# Designing a minibinder for mouse Src-associated adaptor protein

The target is Src-associated adaptor protein from Mus musculus.

Target sequence: RASVGSPGIPAQDLPFVIKAGYLEKRRKDHSFLGFEWQKRWCALSKTVFYYYGSDKDKQQKGEFAIDGYDVRMNNTLRKDGKKDCCFEICAPDKRIYQFTAASPKDAEEWVQQLKFILQDLGSDVIPEDDEERGELYDDVDHPAAVSS

Starting binder sequence: MLKKIIKLFRKLRSELRKYFKKSGIKNKEEYDEFKQILYQLFRGVFSGTKDPEEVKVEFRNLLKEFKKKRKKKQ

Modelled complex:
Amino acid sequence: RASVGSPGIPAQDLPFVIKAGYLEKRRKDHSFLGFEWQKRWCALSKTVFYYYGSDKDKQQKGEFAIDGYDVRMNNTLRKDGKKDCCFEICAPDKRIYQFTAASPKDAEEWVQQLKFILQDLGSDVIPEDDEERGELYDDVDHPAAVSS
Amino acid sequence: MLKKIIKLFRKLRSELRKYFKKSGIKNKEEYDEFKQILYQLFRGVFSGTKDPEEVKVEFRNLLKEFKKKRKKKQ
Repeated sequence: RASVGSPGIPAQDLPFVIKAGYLEKRRKDHSFLGFEWQKRWCALSKTVFYYYGSDKDKQQKGEFAIDGYDVRMNNTLRKDGKKDCCFEICAPDKRIYQFTAASPKDAEEWVQQLKFILQDLGSDVIPEDDEERGELYDDVDHPAAVSS
Repeated sequence: MLKKIIKLFRKLRSELRKYFKKSGIKNKEEYDEFKQILYQLFRGVFSGTKDPEEVKVEFRNLLKEFKKKRKKKQ
């Protein structure tokens, strides 16, 4: 069935995928009712985090640019044996996205990969122009006894 | 471990940036694409399937091929 409005990006067509895999994603409107985790195929494509119902879906359930967010492990999101598999992506004035990975190692890999990209985004700003002196002063130089 | 990986990444990003500056390349899109390739080279380091030295070698080979391609283009 075709979707109404702007079609999404098929999961298989995402460019420059940095990390992808299945996670449980916590619902935005979660409550203390218990069944608030939904299976999603998640992918970091360039600097945009996408999530899908499956890796074969033709359009995403949602996406967000990671710029401006922080990422961290959070072992308080669950009370069961998966408490050490949880991480979150958050920012002060933005939605919080909370996930349970398949293992503590997988959660840590997601966190480290996201932190890696986020730290680069914060430091790779447009640099000031370097004032280059003349281009020809680099010519094979004569003895330094005569400095101009 | 993350600090060491970031330090290596920043070193390689600096090499890329120096090349673009030295070559007079002002195409931000081309720089950004190469940086995305650099991100992808680091994927295996985070999963433990790749040694950071492998990333260094791969990047320098890719940069060498990029330089060669531009020389032929004139």

Every structure and outcome here is a computed prediction, and none has been tested in the laboratory.

## Step 1: F9->Y and K35->R

Binder F9, in helix 1, rests against target F116 and D120, while K35, in helix 2, forms salt bridges with target D120 and D124. What do two conservative substitutions, F9->Y and K35->R, do here? They are predicted to destabilize the complex severely, and the starting design remains the parent sequence. No reliable binding arrangement emerges, and the two effects cannot be separated.

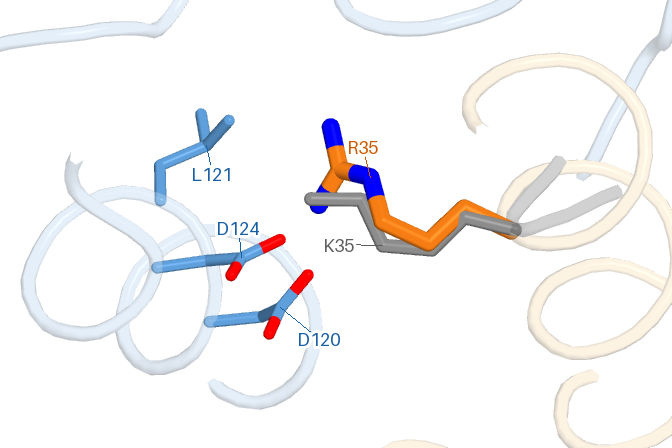
K35->R is overlaid on the parent's pose near target D120, L121 and D124, with the old side chain gray, the new one orange and target residues blue. Only one of the repeated predictions is pictured each time, with dashes for its possible hydrogen bonds; the description keeps to bonds found in a majority of the models.

## Step 2: S47->K

Binder S47, in helix 2, only grazes target K105 and E109. How does S47->K fare? Predicted binding is essentially unchanged, and the parent sequence stays. Lysine could in principle pair with E109, but it finds no lasting partner. Elsewhere, binder L2, I5 and F46 lose some packing.

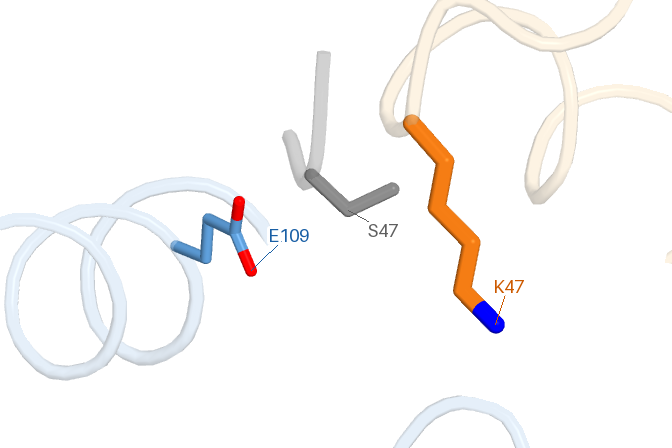
S47->K is shown beside target E109.

## Step 3: S47->N

What about S47->N, which puts a neutral amide at that same lightly touching position? This variant is a poorer predicted binder and is dropped. Its placement on the target is uncertain, and the serine's faint contacts do not explain the loss.

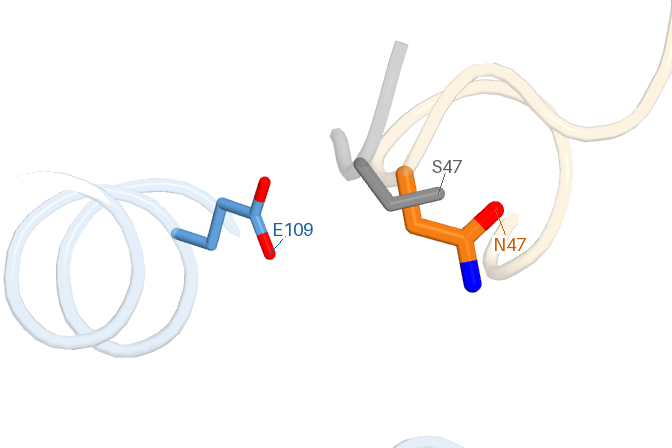
S47->N is shown beside target E109.

## Step 4: F46->Y

Binder F46, in helix 2, lies against Q112, Q113 and F116 of the target's helix. What follows when F46->Y adds a hydroxyl to the ring? The design is predicted to bind more weakly, so phenylalanine stays. There is no dependable pose to inspect, but the hydroxyl may lack room or a hydrogen-bonding partner.

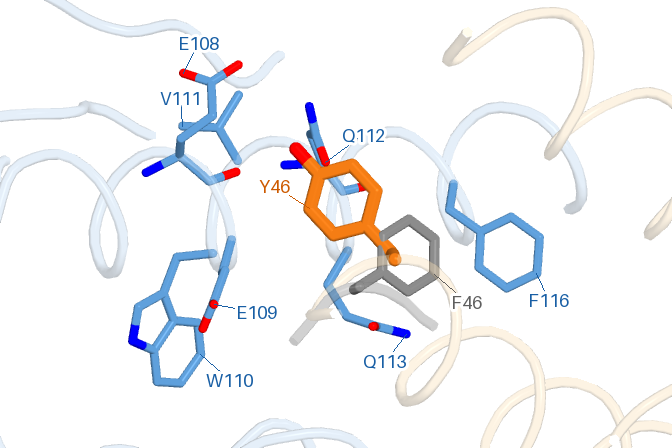
F46->Y is overlaid on the parent's pose, with target residues including Q112, Q113 and F116.

## Step 5: Q36->R and R43->L

In helix 2, binder Q36 touches target F16 and K46. Binder R43 leans on target I18 and hydrogen bonds to the backbone of V17 and I18. What happens with Q36->R and R43->L together? The result is a far poorer predicted binder with no settled pose, and neither is kept. Arginine may be repelled by target K46, and leucine cannot make side-chain hydrogen bonds; either could contribute.

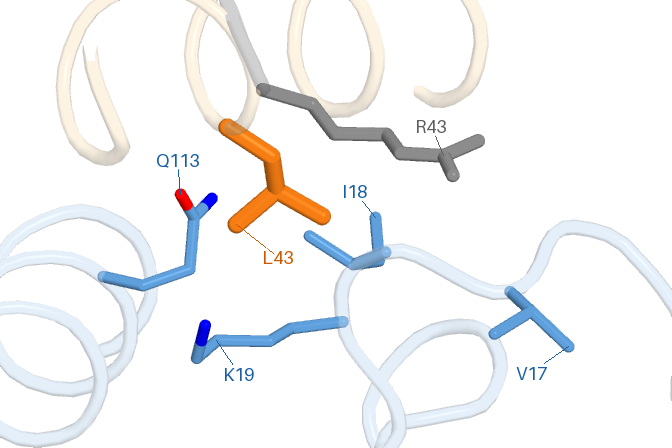
R43->L is overlaid on the parent's pose near target V17, I18, K19 and Q113.

## Step 6: I37->E

Binder I37, in helix 2, contacts target F16. How does the interface respond to the charge introduced by I37->E? The complex is predicted to be about as stable as before, and isoleucine is retained. Glutamate still touches F16, perhaps through its methylene groups. Binder Q40 gains a hydrogen bond to the F16 backbone, while Y39 loses contact with target F116.

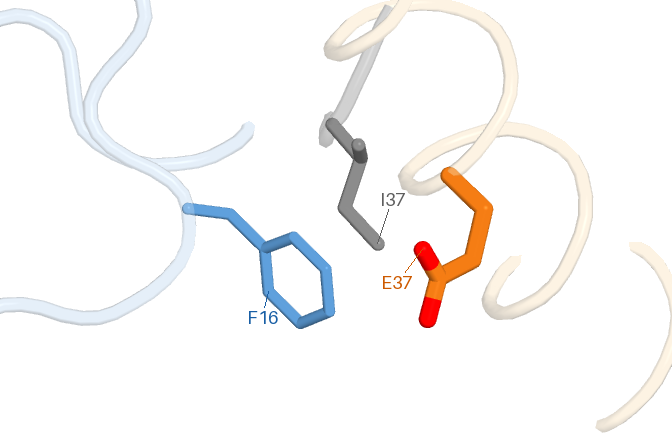
I37->E is shown next to target F16.

## Step 7: R10->H, Y31->A, K35->R and R43->K

Binder R10, in helix 1, brushes target Q119 and S123, and Y31, in helix 2, hydrogen bonds to target D124. Binder K35 pairs with target D120 and D124, and R43 holds the backbone of target V17 and I18. What is the net effect of R10->H, Y31->A, K35->R and R43->K? Together they are predicted to stabilize the complex, and this becomes the parent sequence.

The binder repositions. H10 meets target P127, A31 has no persistent contact, R35 keeps the D120 salt bridge, and K43 keeps the V17 backbone bond. No single substitution can take the credit, but the side-chain bonds to D124 appear dispensable.

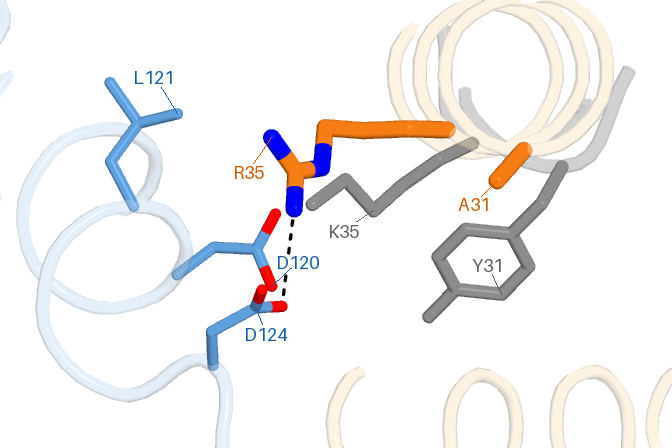
K35->R and Y31->A are shown near target D120, L121 and D124, with the old binder overlaid on the new pose.

## Step 8: Y39->L and S47->Y

Binder Y39, in helix 2, sits against target I18, I117 and D120 and hydrogen bonds to D120, whereas S47 hardly reaches the target. Where do Y39->L and S47->Y lead? Binding is predicted to be much weaker, with no credible pose, and both are discarded. Leucine lacks the ring and hydroxyl that span this partly oily, partly charged patch, though the added bulk at 47 may also matter.

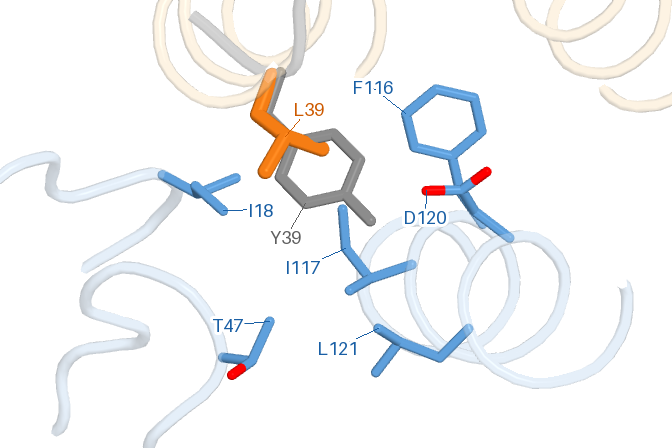
Y39->L is overlaid on the parent's pose among target residues including I18, I117 and D120.

## Step 9: L2->N and S14->P

In helix 1, binder L2 now just skims target Q112, and S14 skims target I126. What comes of L2->N and S14->P? The pair is predicted to destabilize the complex greatly and is set aside. The binder has no well-defined placement. Proline lacks the backbone NH that a helix uses for hydrogen bonding, making it a plausible cause, although it is not tested alone.

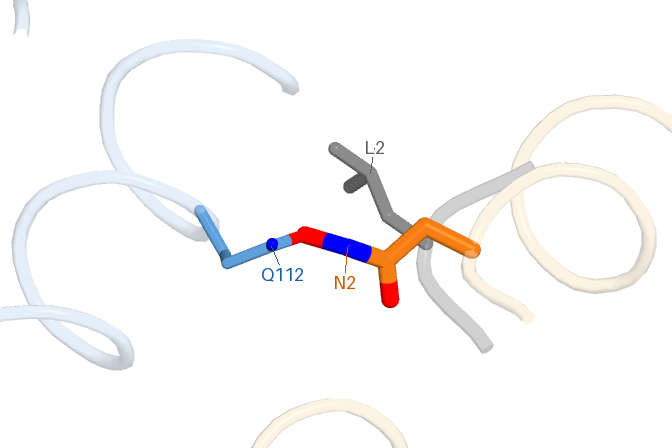
L2->N is shown near target Q112.

## Step 10: F9->N

Binder F9 still lies against target F116 and D120. What happens when F9->N exchanges the ring for a small amide? The design is predicted to bind much more tightly and becomes the parent sequence. N9 keeps the F116 contact and adds a hydrogen bond to D120. The pose moves, bringing binder R35 onto target L121 and taking Q36 off target F16. A compact polar group probably suits the neighboring carboxylate better than a bulky hydrophobic ring.

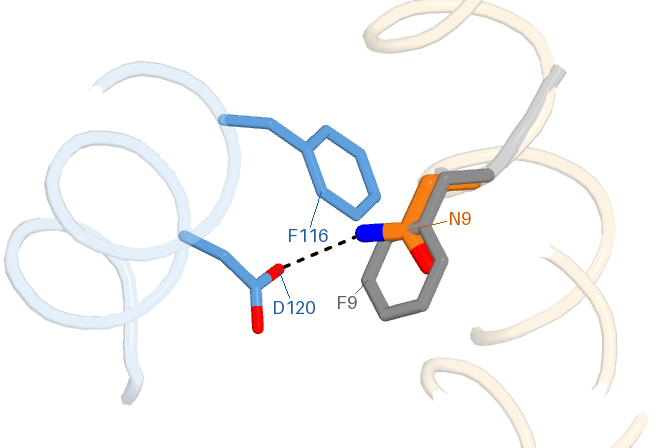
F9->N is shown with target F116 and D120, with the old binder overlaid on the new pose.

## Step 11: N9->Y and F42->V

Binder N9 touches target F116 and bonds to D120, while F42, in helix 2, also presses on F116. How does redistributing bulk through N9->Y and F42->V turn out? It gives a much poorer predicted binder, so the parent sequence stands. No clear pose forms, possibly because both substitutions disturb the fit around F116.

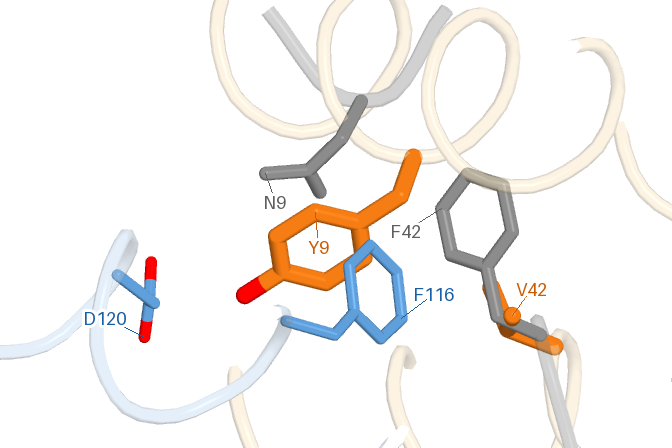
N9->Y and F42->V are shown with target F116 and D120.

## Step 12: N9->M, K11->H, F42->W and R60->I

Binder N9 and F42 flank target F116. K11, in helix 1, has no regular partner, and R60, in helix 3, touches and hydrogen bonds to target Y137. What do N9->M, K11->H, F42->W and R60->I do together? They are predicted to destabilize the complex sharply, and none is carried forward. The pose is unresolved. Methionine and isoleucine give up hydrogen bonds and tryptophan may crowd F116, but the cause cannot be isolated.

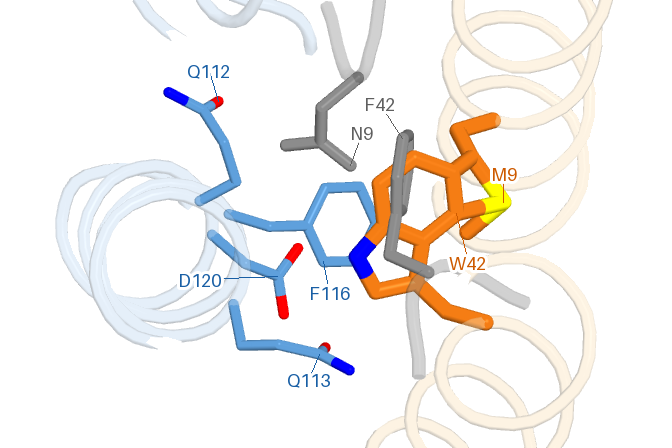
F42->W and N9->M are shown with target Q112, Q113, F116 and D120.

## Step 13: F42->V

What does F42->V do alone, shrinking the binder side chain that meets target F116? Predicted binding is far weaker, and F42 stays. Valine still reaches F116 in a shifted pose, and binder Q36 and Q40 even gain contacts at target F16 and V17. Touching F116 is apparently not enough: the broad face of phenylalanine probably provides a fit that valine cannot.

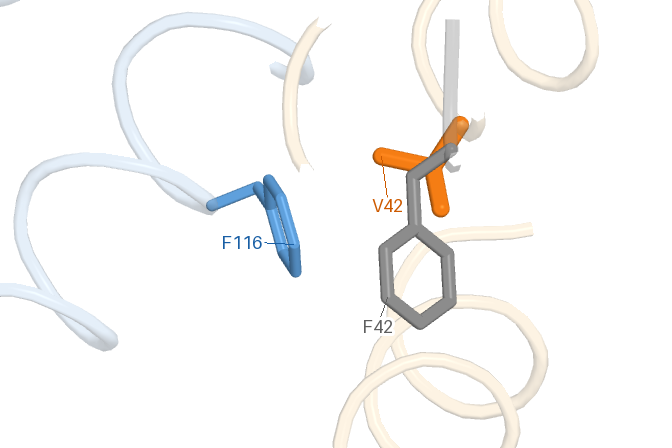
F42->V is shown against target F116.

## Step 14: Q36->Y and F66->K

Binder Q36 now touches only target K46, and F66, in helix 3, makes no sustained target contact. How do Q36->Y and F66->K fare? The variant is a better predicted binder and takes over as the parent sequence.

Y36 lies against target F16 and K46, as a ring can against another ring or a lysine's aliphatic stem. As the pose adjusts, binder E33 and I37 also reach F16, R35 bonds to the D120 backbone, and K43 loses its V17 bond. K66 stays clear of the target, so tyrosine is the likelier contributor, though no variant separates them.

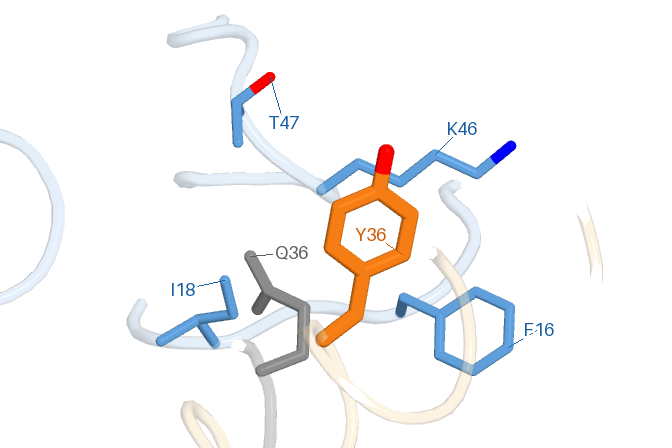
Q36->Y is shown with target F16, I18, K46 and T47.

## Step 15: N9->Y and F42->V

Binder N9 and F42 still meet target F116, with N9 bonded to D120. What do N9->Y and F42->V do in the parent sequence that carries Y36? Again they are predicted to destabilize the complex heavily, leaving no trustworthy pose, and are rejected. The added contacts at target F16 do not seem to compensate for disruption around F116.

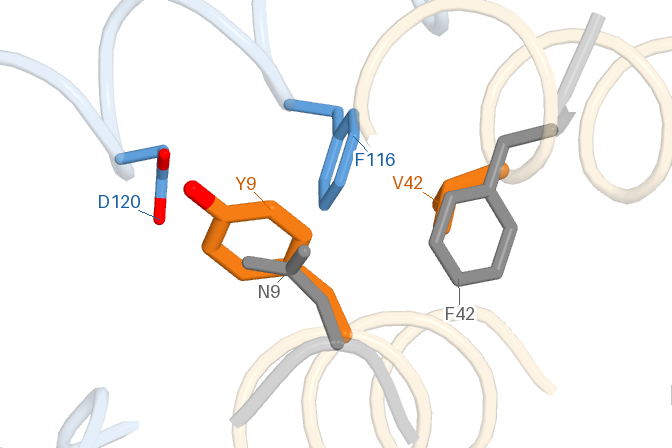
N9->Y and F42->V are overlaid on the parent's pose near target F116 and D120.

## Step 16: R13->K and K43->S

Binder R13, in helix 1, forms a salt bridge with target D120, while K43 now only brushes target I18, K19 and Q113. What results from R13->K and K43->S? The design is predicted to bind more tightly, and both enter the parent sequence.

In a shifted pose, K13 keeps the salt bridge, bonds to target S123 and the D124 backbone, and lies along V125 and P127. S43 touches target I18 and bonds to its backbone and to Q113. Binder R35 leaves L121 and gains a bond to the S123 backbone. The smaller side chains may allow a closer fit, but their shares are unknown.

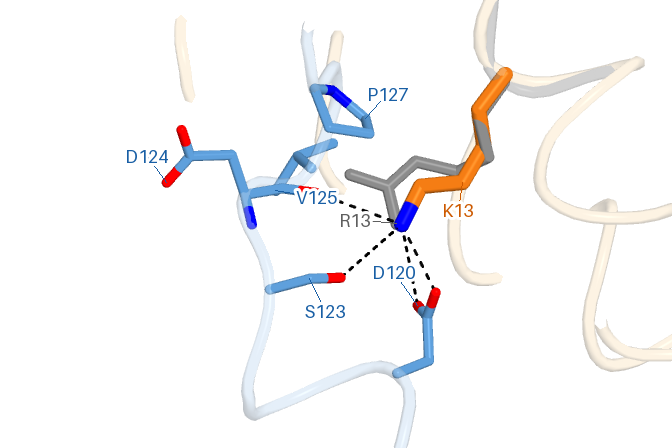
R13->K is shown with target D120, S123, D124, V125 and P127, with the old binder overlaid on the new pose.

## Step 17: N9->Y

Binder N9 continues to touch target F116 and bond to D120. What does N9->Y do by itself? It yields a poorer predicted binder, and asparagine remains. Y9 also touches F116 and bonds to D120, but binder L2 and I5 lose their packing on the target's helix. The hydrogen bond alone therefore seems insufficient, and small size probably helps helix 1 settle.

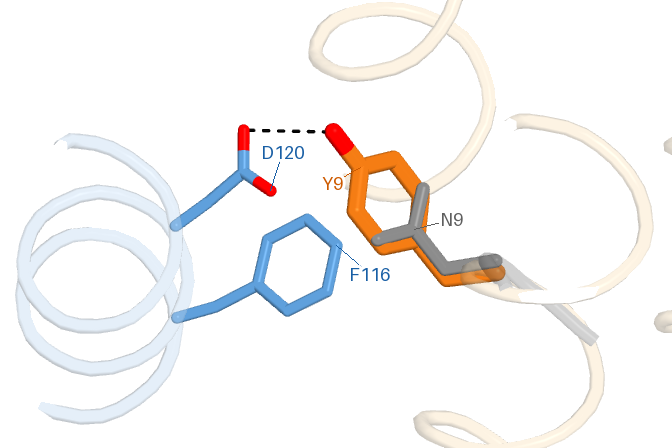
N9->Y is shown with target F116 and D120, with the old binder overlaid on the new pose.

## The final design

The best design comes from step 16 and is a far better predicted binder than the start, with a confidently modelled interface. It carries F9->N, R10->H, R13->K, Y31->A, K35->R, Q36->Y, R43->S and F66->K.

Final binder sequence: MLKKIIKLNHKLKSELRKYFKKSGIKNKEEADEFRYILYQLFSGVFSGTKDPEEVKVEFRNLLKEKKKKRKKKQ

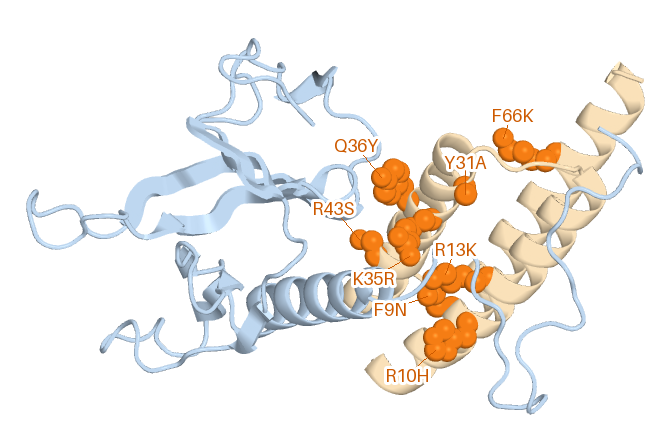
The final complex shows the target in pale blue and the binder in pale orange, with side chains that differ from the start as orange spheres.

## What this target wants

The predictions favor a binder that surrounds target F116 with hydrophobic side chains: L2, I5 and I6 from helix 1, and Y39, F42 and F46 from helix 2. Beside it, target D120 takes hydrogen bonds from binder N9 and Y39 and salt bridges from K13 and R35. Position 9 does best with a small polar side chain.

Around target F16 and I18, the favored design has an aromatic residue at binder position 36 and hydrogen-bonding side chains at 40 and 43 that reach the target backbone. The support for Y36, K13, R35 and S43 comes only from combined substitutions.

The predictions argue against rings at binder position 9, valine at 42, tyrosine at 46 and asparagine at 47. More tentatively, they disfavor removing Y39 or placing proline within helix 1. Added charge at 37 or 47 brings no predicted gain.